The target is a bifunctional DNase/RNase from Actinomycetota.

Target sequence: MRELNVVGVRVELPTNQPIVLLREVDGDRYLPIWIGAVEATAIAYEQQGVKPARPLTHDLMRDVLAALETPLTGVEITDLRDSIFFADLLFGEVRVSGRPSDAIALALRVGAPIHCSEAVLDEAGIIIPDEQEDEVEKFREFLEQVSPEDFAS

Starting binder sequence: SKERIKEIVEPLLKFKGISEEDKEKFRKAMSEHMKYVAENIKNVKSEEEIKDYILEQREILKKVLKKNLYRVSLYTDELYEFWLYVYRALQ

Folding the sequences together gives this model.
């Protein structure tokens, strides 16, 4: 198992499909997971410190677990089958299967560690070298040099 | 026009972390996309059609570059903004 940090959520255009990006704490691999809009909002709100007037679903899940004195102790991203990611929510020795998106949203709210199997990282993990972080910026700068008149004919 | 499309695509060939074979597939797919949209952009009737062109391109690139889906996503976001800008400027 490799520990991951949540880097953030990005929205893919033009469909506005969200992606959560995680990174190895002690490595250079990233794990991108395409997720649903509700879970993406939950993740983004927690990272940004946004506090809705009333608890949303993942806030309520945290509050229920706290009331029942049953702390989330960890999250493990365990499997990738047919392009579907699987995660386990850990409550001590008890394991509950769920989507990584929901598990991540809850883990962030309670400060639980997130781990990923080597098999999942081997299959879906990517390396983004530091000197290539501005690669897309350079592509954008190039596109800005192209005049619309080149396509008027 | 052929030379112009090459100039647009050539920066994309500087990808690190993918095989030379995958770079060639990406170059071909991107070149075909740029040519197709460039030939049709003046006849596009709505911004929704721009979305359709980009979605088609994204799916092609995702099949070619499975290990680089995040990079494909980032590049196609830029292409969407670019073609939308061109379409609006030609109105």
């Amino acid at each position: 198992m490799r520990e991951l940090n949540v880097v953030g959520v990005r929205v893919e255009l033009p469909t506005n499909q969200p992606i959560v990006l995680l990174r190895e704490v002690d490595g250079d691999r990233y794990l991108p997971i395409w997720i649903g809009a509700v879970e993406a909002t939950a993740i983004a709100y927690e990272q940004q410190g946004v506090k809705p007037a009333r608890p949303l679903t993942h806030d309520l899940m945290r509050d229920v677990l706290a009331a029942l004195e049953t702390p989330l102790t960890g999250v493990e991203i365990t499997d990738l089958r047919d392009s579907i990611f699987f995660a386990d929510l850990l409550f001590g020795e008890v394991r509950v299967s769920g989507r990584p998106s929901d598990a991540i949203a809850l883990a962030l709210r309670v400060g639980a560690p997130i781990h990923c199997s080597e098999a999942v990282l081997d299959e879906a993990g990517i390396i983004i070298p530091d000197e290539q972080e501005d690669e897309v910026e350079k592509f954008r700068e190039f596109l800005e040099q192209v005049s619309p008149e080149d396509f008027a004919s | 026009s052929k030379e112009r499309i090459k100039e647009i695509v050539e920066p994309l060939l500087k990808f690190k972390g993918i095989s030379e074979e995958d770079k060639e597939k990406f170059r071909k797919a991107m070149s075909e996309h740029m040519k197709y949209v460039a030939e049709n952009i003046k006849n596009v009737k709505s911004e929704e059609e721009i979305k359709d062109y980009i979605l088609e391109q994204r799916e092609i690139l995702k099949k070619v570059l499975k290990k680089n889906l995040y990079r494909v996503s980032l590049y196609t976001d830029e292409l969407y903004e670019f073609w939308l800008y061109v379409y609006r400027a030609l109105q």

All structures and changes in binding described here are computed predictions, not measurements.

The first variant is K16G+Y75E. Binder loop residue K16 only grazes target E131, Q132 and E135, while Y75, in helix 4, rests against target V136 and F139. The variant is a far poorer predicted binder than the starting sequence, which remains the working design. It cannot be placed reliably on the target. A carboxylate facing two nonpolar side chains is a likely cause, although the glycine may contribute.

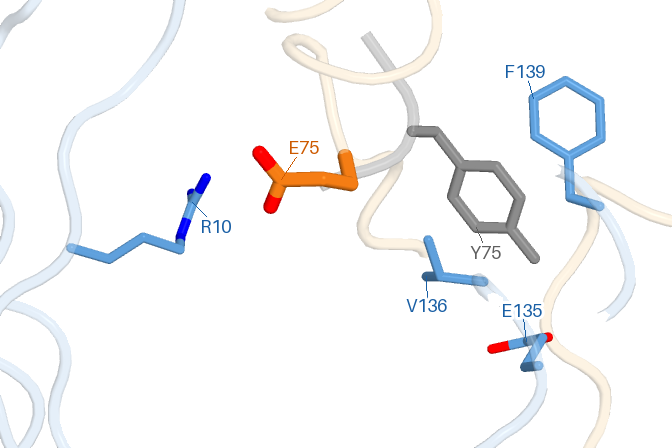
Y75E laid onto the earlier design's pose, with the old side chain gray, the new one orange and target R10, E135, V136 and F139 blue. Throughout, dashed lines are the polar contacts of just the one model drawn; some don't hold up in repeat predictions, and the text doesn't count them.

L69M+S73D alters two helix 4 residues: L69 contacts target W34, and S73 hydrogen-bonds to target R10 and E12. The pair underperforms severely in silico. No dependable binding mode emerges, possibly because aspartate cannot donate a hydrogen bond as serine does and brings a negative charge near target E12.

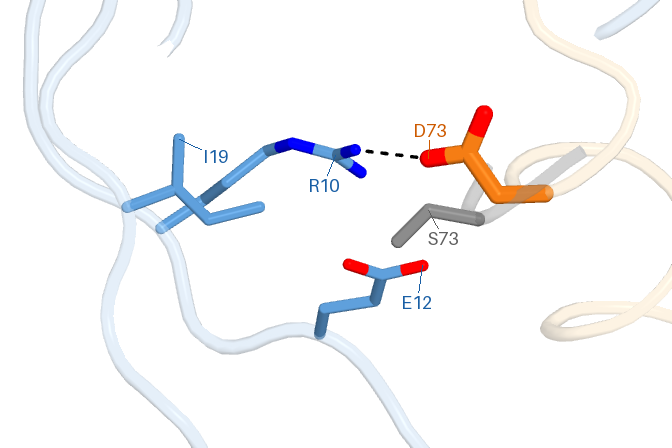
S73D beside target R10, E12 and I19.

In K62M+F82A, binder K62 has no consistent partner, whereas F82 sits against target L143, V146 and F151. This variant is a much poorer predicted binder, and its position on the target is uncertain. Removing the ring probably leaves a gap among these hydrophobic residues that alanine cannot fill.

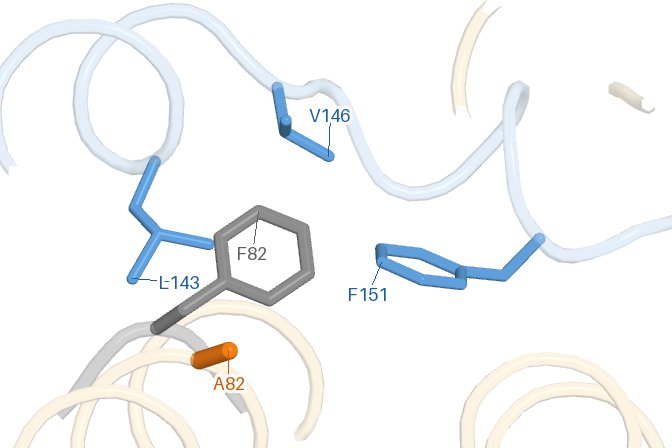
F82A with target L143, V146 and F151.

P11M+D77T replaces a helix 1 proline that touches target F142 and a helix 4 aspartate that forms a salt bridge with target R10 and a hydrogen bond to the target L13 backbone. It greatly outperforms the starting sequence in silico and becomes the working design. M11 reaches target K138, F139 and F142, and nearby binder I8 gains contacts with F139 and L143. T77 keeps the L13 interactions and hydrogen-bonds to R10, so a charge is not required here. Methionine plausibly adds nonpolar coverage and regularizes the helix, but neither replacement is tested alone.

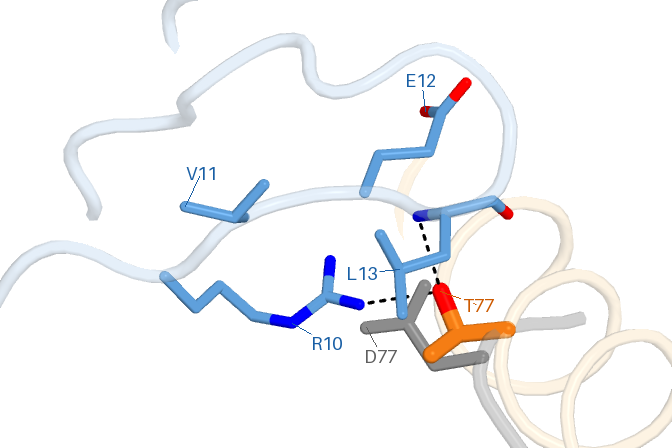
D77T next to target R10, V11, E12 and L13.

E7W+F82M changes binder E7, which skims target F142, and F82, which contacts target L143, V146 and F151. In silico, it underperforms the working design by a wide margin. W7 lies against F142, but M82 retains only L143, the binder shifts, and its R4 and M11 lose contacts. A flexible methionine apparently cannot span the patch as the aromatic ring does, though the bulky tryptophan could also drive the shift.

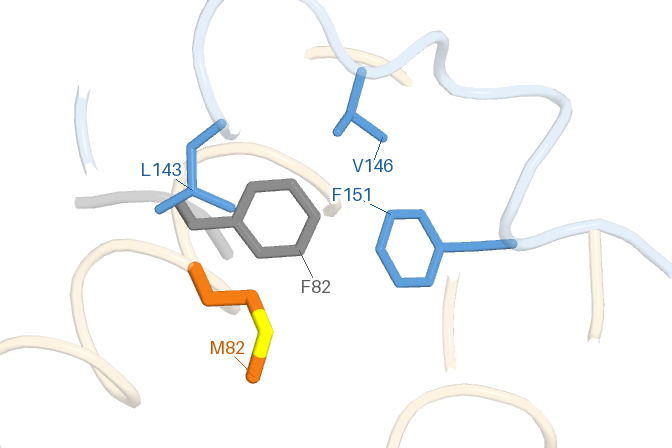
F82M with target L143, V146 and F151.

In E78L+Y85R, binder E78 lies against target F139 and R140, forming a salt bridge with the latter, and Y85 rests on target P148. The variant is a better predicted binder, and both replacements enter the working design. L78 still contacts F139 and R140, while R85 keeps P148 and adds hydrogen bonds to the target backbone at L143 and V146. Leucine likely suits the aromatic neighbor, and arginine can satisfy carbonyls exposed where the target helix ends. Either or both could account for the gain.

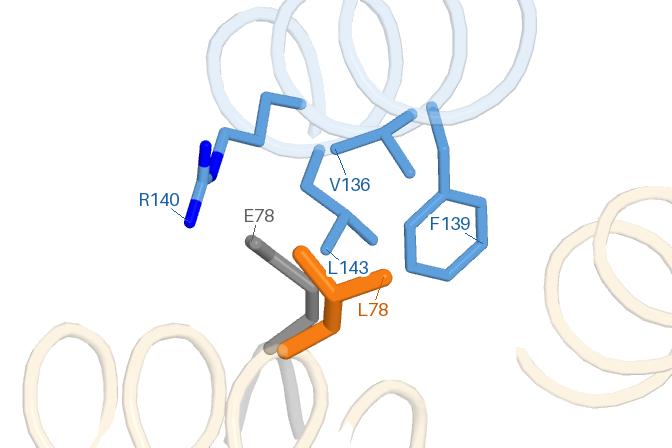
E78L among target V136, F139, R140 and L143.

L69F+A89V enlarges binder L69, which contacts target W34, and A89, which contacts target P148. The result is a far poorer predicted binder. F69 hardly reaches W34, V89 stays on P148, and binder F15 loses its hold on target E135, V136 and F139. The larger side chains gain no new partners, suggesting that shape matters more than added hydrophobic bulk at one or both sites.

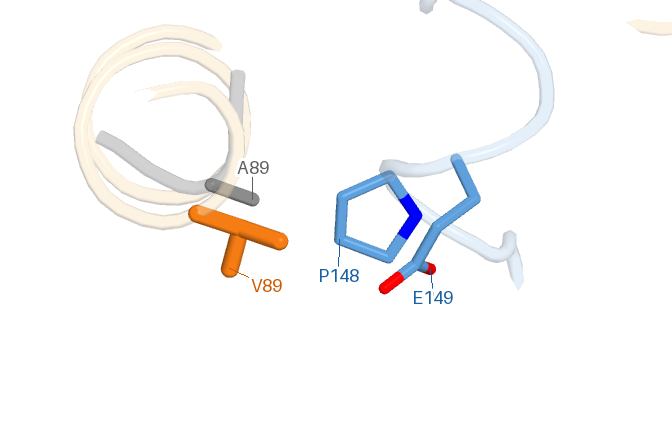
A89V beside target P148 and E149.

L55E+Y80H involves binder L55, now only marginally touching target T15, and Y80, which covers target L13 and P14. It underperforms in silico. E55 remains peripheral and H80 keeps both partners, so the contacts at these sites offer no clear explanation. More polar side chains may be less suited to this largely nonpolar target loop.

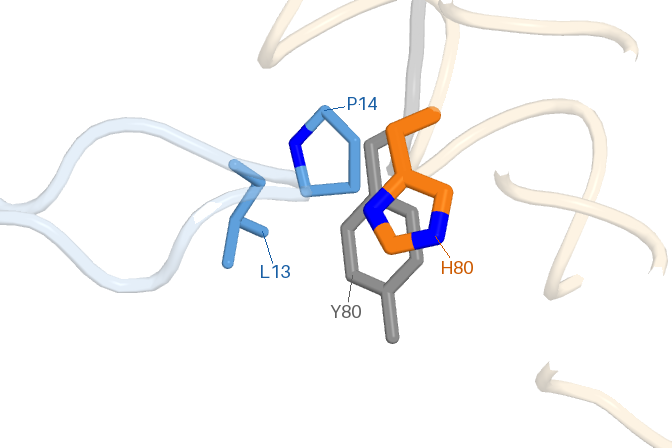
Y80H against target L13 and P14.

F15V+R85W replaces binder F15, which lies on target E135, V136 and F139, and R85, which bonds to the target backbone at L143 and V146 and touches P148. This is a much poorer predicted binder than the working design. V15 makes no persistent contact, and W85 keeps only P148. The lost hydrogen bonds and the shorter loop side chain may both contribute.

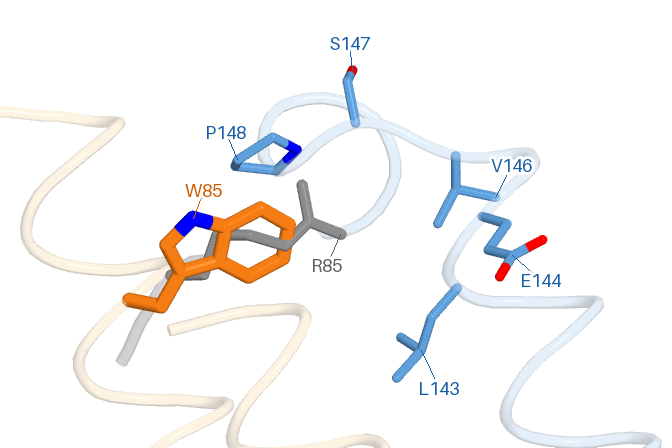
R85W near target L143, E144, V146, S147 and P148.

Y70M+R85H pairs another replacement of that backbone-binding arginine with one at binder Y70, which nestles among target R10, I19, L21, P32, I126 and I128. The variant is a poorer predicted binder. M70 retains only I19, P32 and I126, and H85 merely brushes L143 and V146. Methionine probably fills the pocket less completely, and histidine, like tryptophan, does not reproduce the hydrogen bonds of arginine.

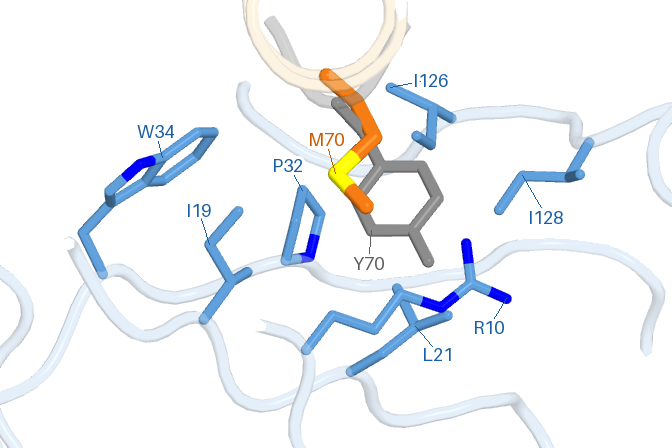
Y70M among target R10, I19, L21, P32, W34, I126 and I128.

In R4Y+R71S, binder R4 contacts target V146 and forms a salt bridge with D150, while R71 lightly touches target P129 and Q132. The combination underperforms in silico. Y4 contacts F142, V146 and D150 and hydrogen-bonds to D150, and S71 hydrogen-bonds to Q132. These neutral interactions may not make up for the loss of two positive charges near an acidic stretch of the target.

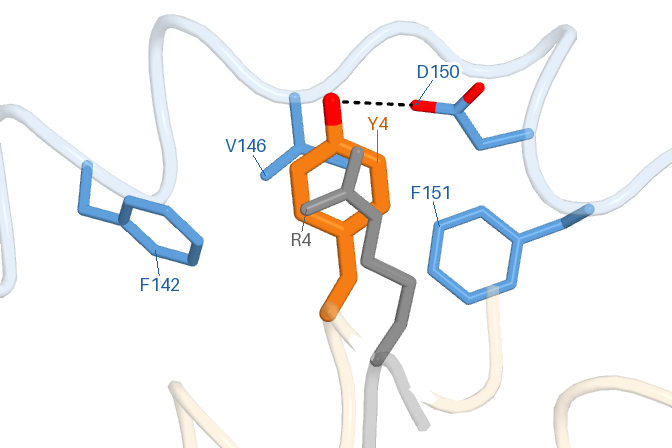
R4Y with target F142, V146, D150 and F151.

I8K+L90H changes two aliphatic binder residues, I8 against target F139 and L143, and L90 against target F151 and A152. It underperforms heavily in silico. K8 contacts F142 instead, H90 only grazes P148, and binder R4 loses its salt bridge to target D150. Charged or polar groups seem poorly matched to these hydrophobic surfaces, although the two effects cannot be separated.

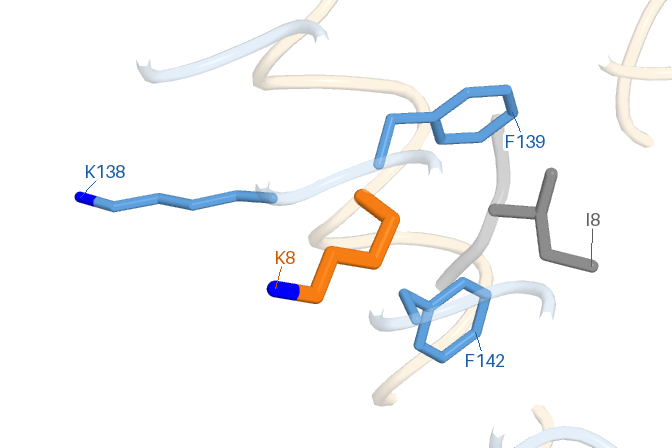
I8K with target K138, F139 and F142, the old binder laid onto the new pose.

S1A+M11R replaces binder S1, which touches target F151, and M11, which lies across target F139 and F142. Predicted binding is essentially unchanged, and the working design is kept. A1 retains F151 and adds a backbone hydrogen bond with target D150. R11 contacts both rings, presumably through its long aliphatic stem. Binder F15 loses its contacts here too, so that loss alone is unlikely to explain the decline of other variants.

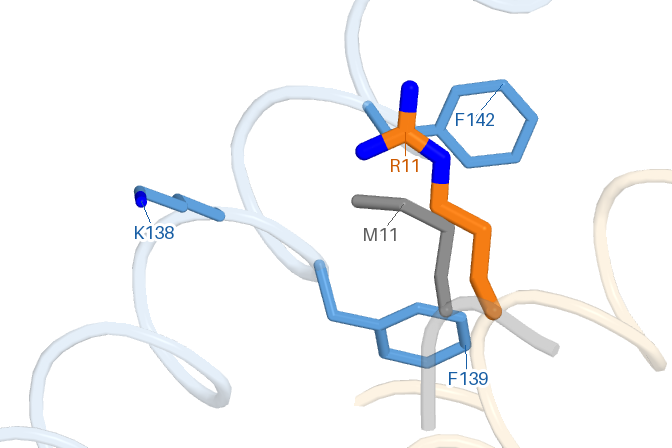
M11R beside target K138, F139 and F142.

In I41Y+L78R, binder I41 of helix 2 is in slight contact with target F151, and L78 sits against target F139 and R140. The variant is a far poorer predicted binder. Y41 finds no stable partner, while R78 contacts V136 and F139 but places its charge close to target R140. Repulsion is a plausible cause, consistent with both glutamate and leucine being accommodated at this position.

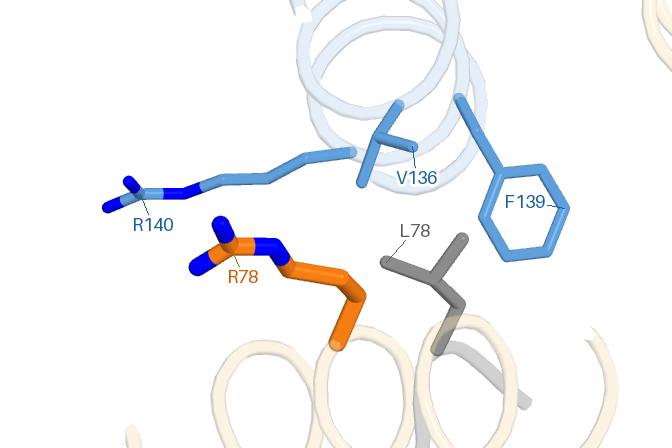
L78R with target V136, F139 and R140.

E81D+F82D alters adjacent binder residues: E81 forms a salt bridge with target R140, and F82 occupies the patch formed by target L143, V146 and F151. The pair underperforms drastically in silico, with no reliable placement on the target. Burying a carboxylate in that patch is probably costly, and the shorter D81 may reach R140 less easily. Alanine, methionine and aspartate at position 82 all accompany large declines, which implicates the ring even though each has a companion replacement.

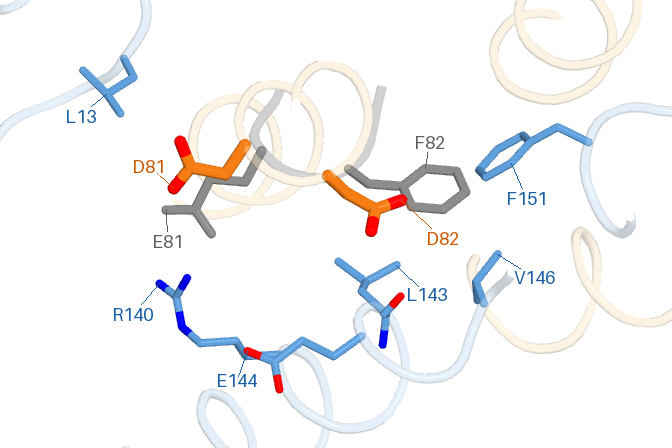
F82D and E81D with target L13, R140, L143, E144, V146 and F151.

K14Y+V86A replaces binder K14, at the fringe of target E135, and V86, which rests on target F151. A much poorer predicted binder results. Y14 settles against E135, but A86 no longer reaches F151 and only skims P148. Binder S1 also leaves F151. Reduced coverage of this target ring is the likelier cause, though an effect of the tyrosine cannot be excluded.

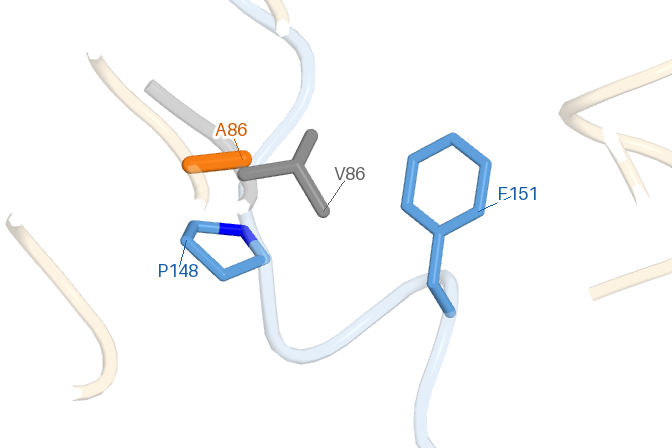
V86A near target P148 and F151.

In L74K+A89V, binder L74 contacts target Q132 and V136, and A89 contacts target P148. The variant strongly underperforms the working design in silico. K74 keeps V136 and gains a salt bridge with target E133, and V89 touches both P148 and E149, so these contacts do not explain the decline. Partial burial of the lysine or crowding by the valine may outweigh the additions.

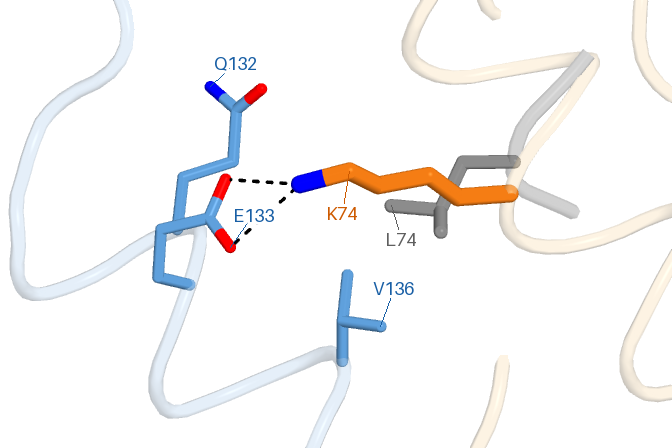
L74K beside target Q132, E133 and V136.

L12Y+A89V combines the same replacement opposite target P148 with one at binder L12, which lies against target F139. It is a far poorer predicted binder. Both new side chains keep the original partners, leaving the cause unclear, although binder K16 loses a hydrogen bond to target E135 and binder L74 leaves Q132. All three variants containing A89V decline sharply. Valine, being branched and less favorable in helices than alanine, is therefore suspect, but it is never tested alone.

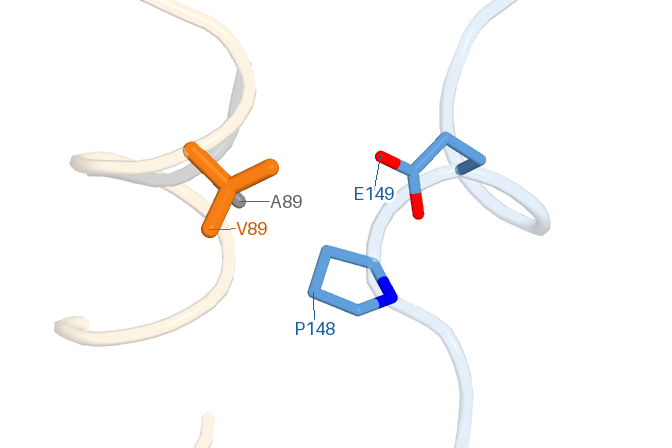
A89V with target P148 and E149.

The best design overall is P11M+D77T+E78L+Y85R, a far better predicted binder than the starting sequence, with a confidently modelled interface.

Final binder sequence: SKERIKEIVEMLLKFKGISEEDKEKFRKAMSEHMKYVAENIKNVKSEEEIKDYILEQREILKKVLKKNLYRVSLYTTLLYEFWLRVYRALQ

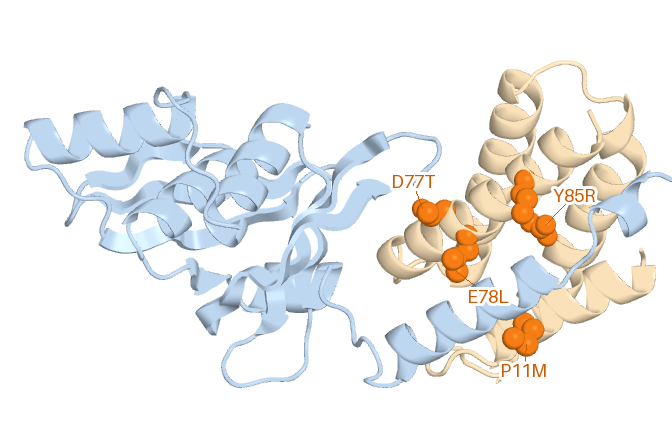
The final complex, with the target pale blue, the binder pale orange and the side chains that differ from the start shown as orange spheres.

The predictions favor a binder whose helices 1 and 4 present a closely fitted nonpolar surface to target F139, F142, L143, V146, P148 and F151. Because replacements come in pairs, the preferences at single positions are inferences. The best supported is phenylalanine at binder position 82, accompanied by aliphatic I8, L12, L78, V86 and L90 and a small alanine at 89. Position 11 suits a long side chain, either methionine or arginine, lying across target F139 and F142. Elsewhere, the favored binder has Y70 in the pocket around target I19, P32 and I126, L69 on target W34, L74 on target V136, and Y80 over target L13 and P14.

The favored polar residues have specific partners. Binder R85 bonds to the target backbone at L143 and V146, R4 pairs with target D150, E81 with target R140, S73 with target E12, and T77 with the target L13 backbone. The predictions argue against placing charged groups into the hydrophobic patches, putting like charges beside target E12 or R140, shrinking the side chains that cover target F151, and adding bulk at binder positions 12, 69 or 89. A new hydrogen bond or salt bridge does not by itself make a better predicted binder.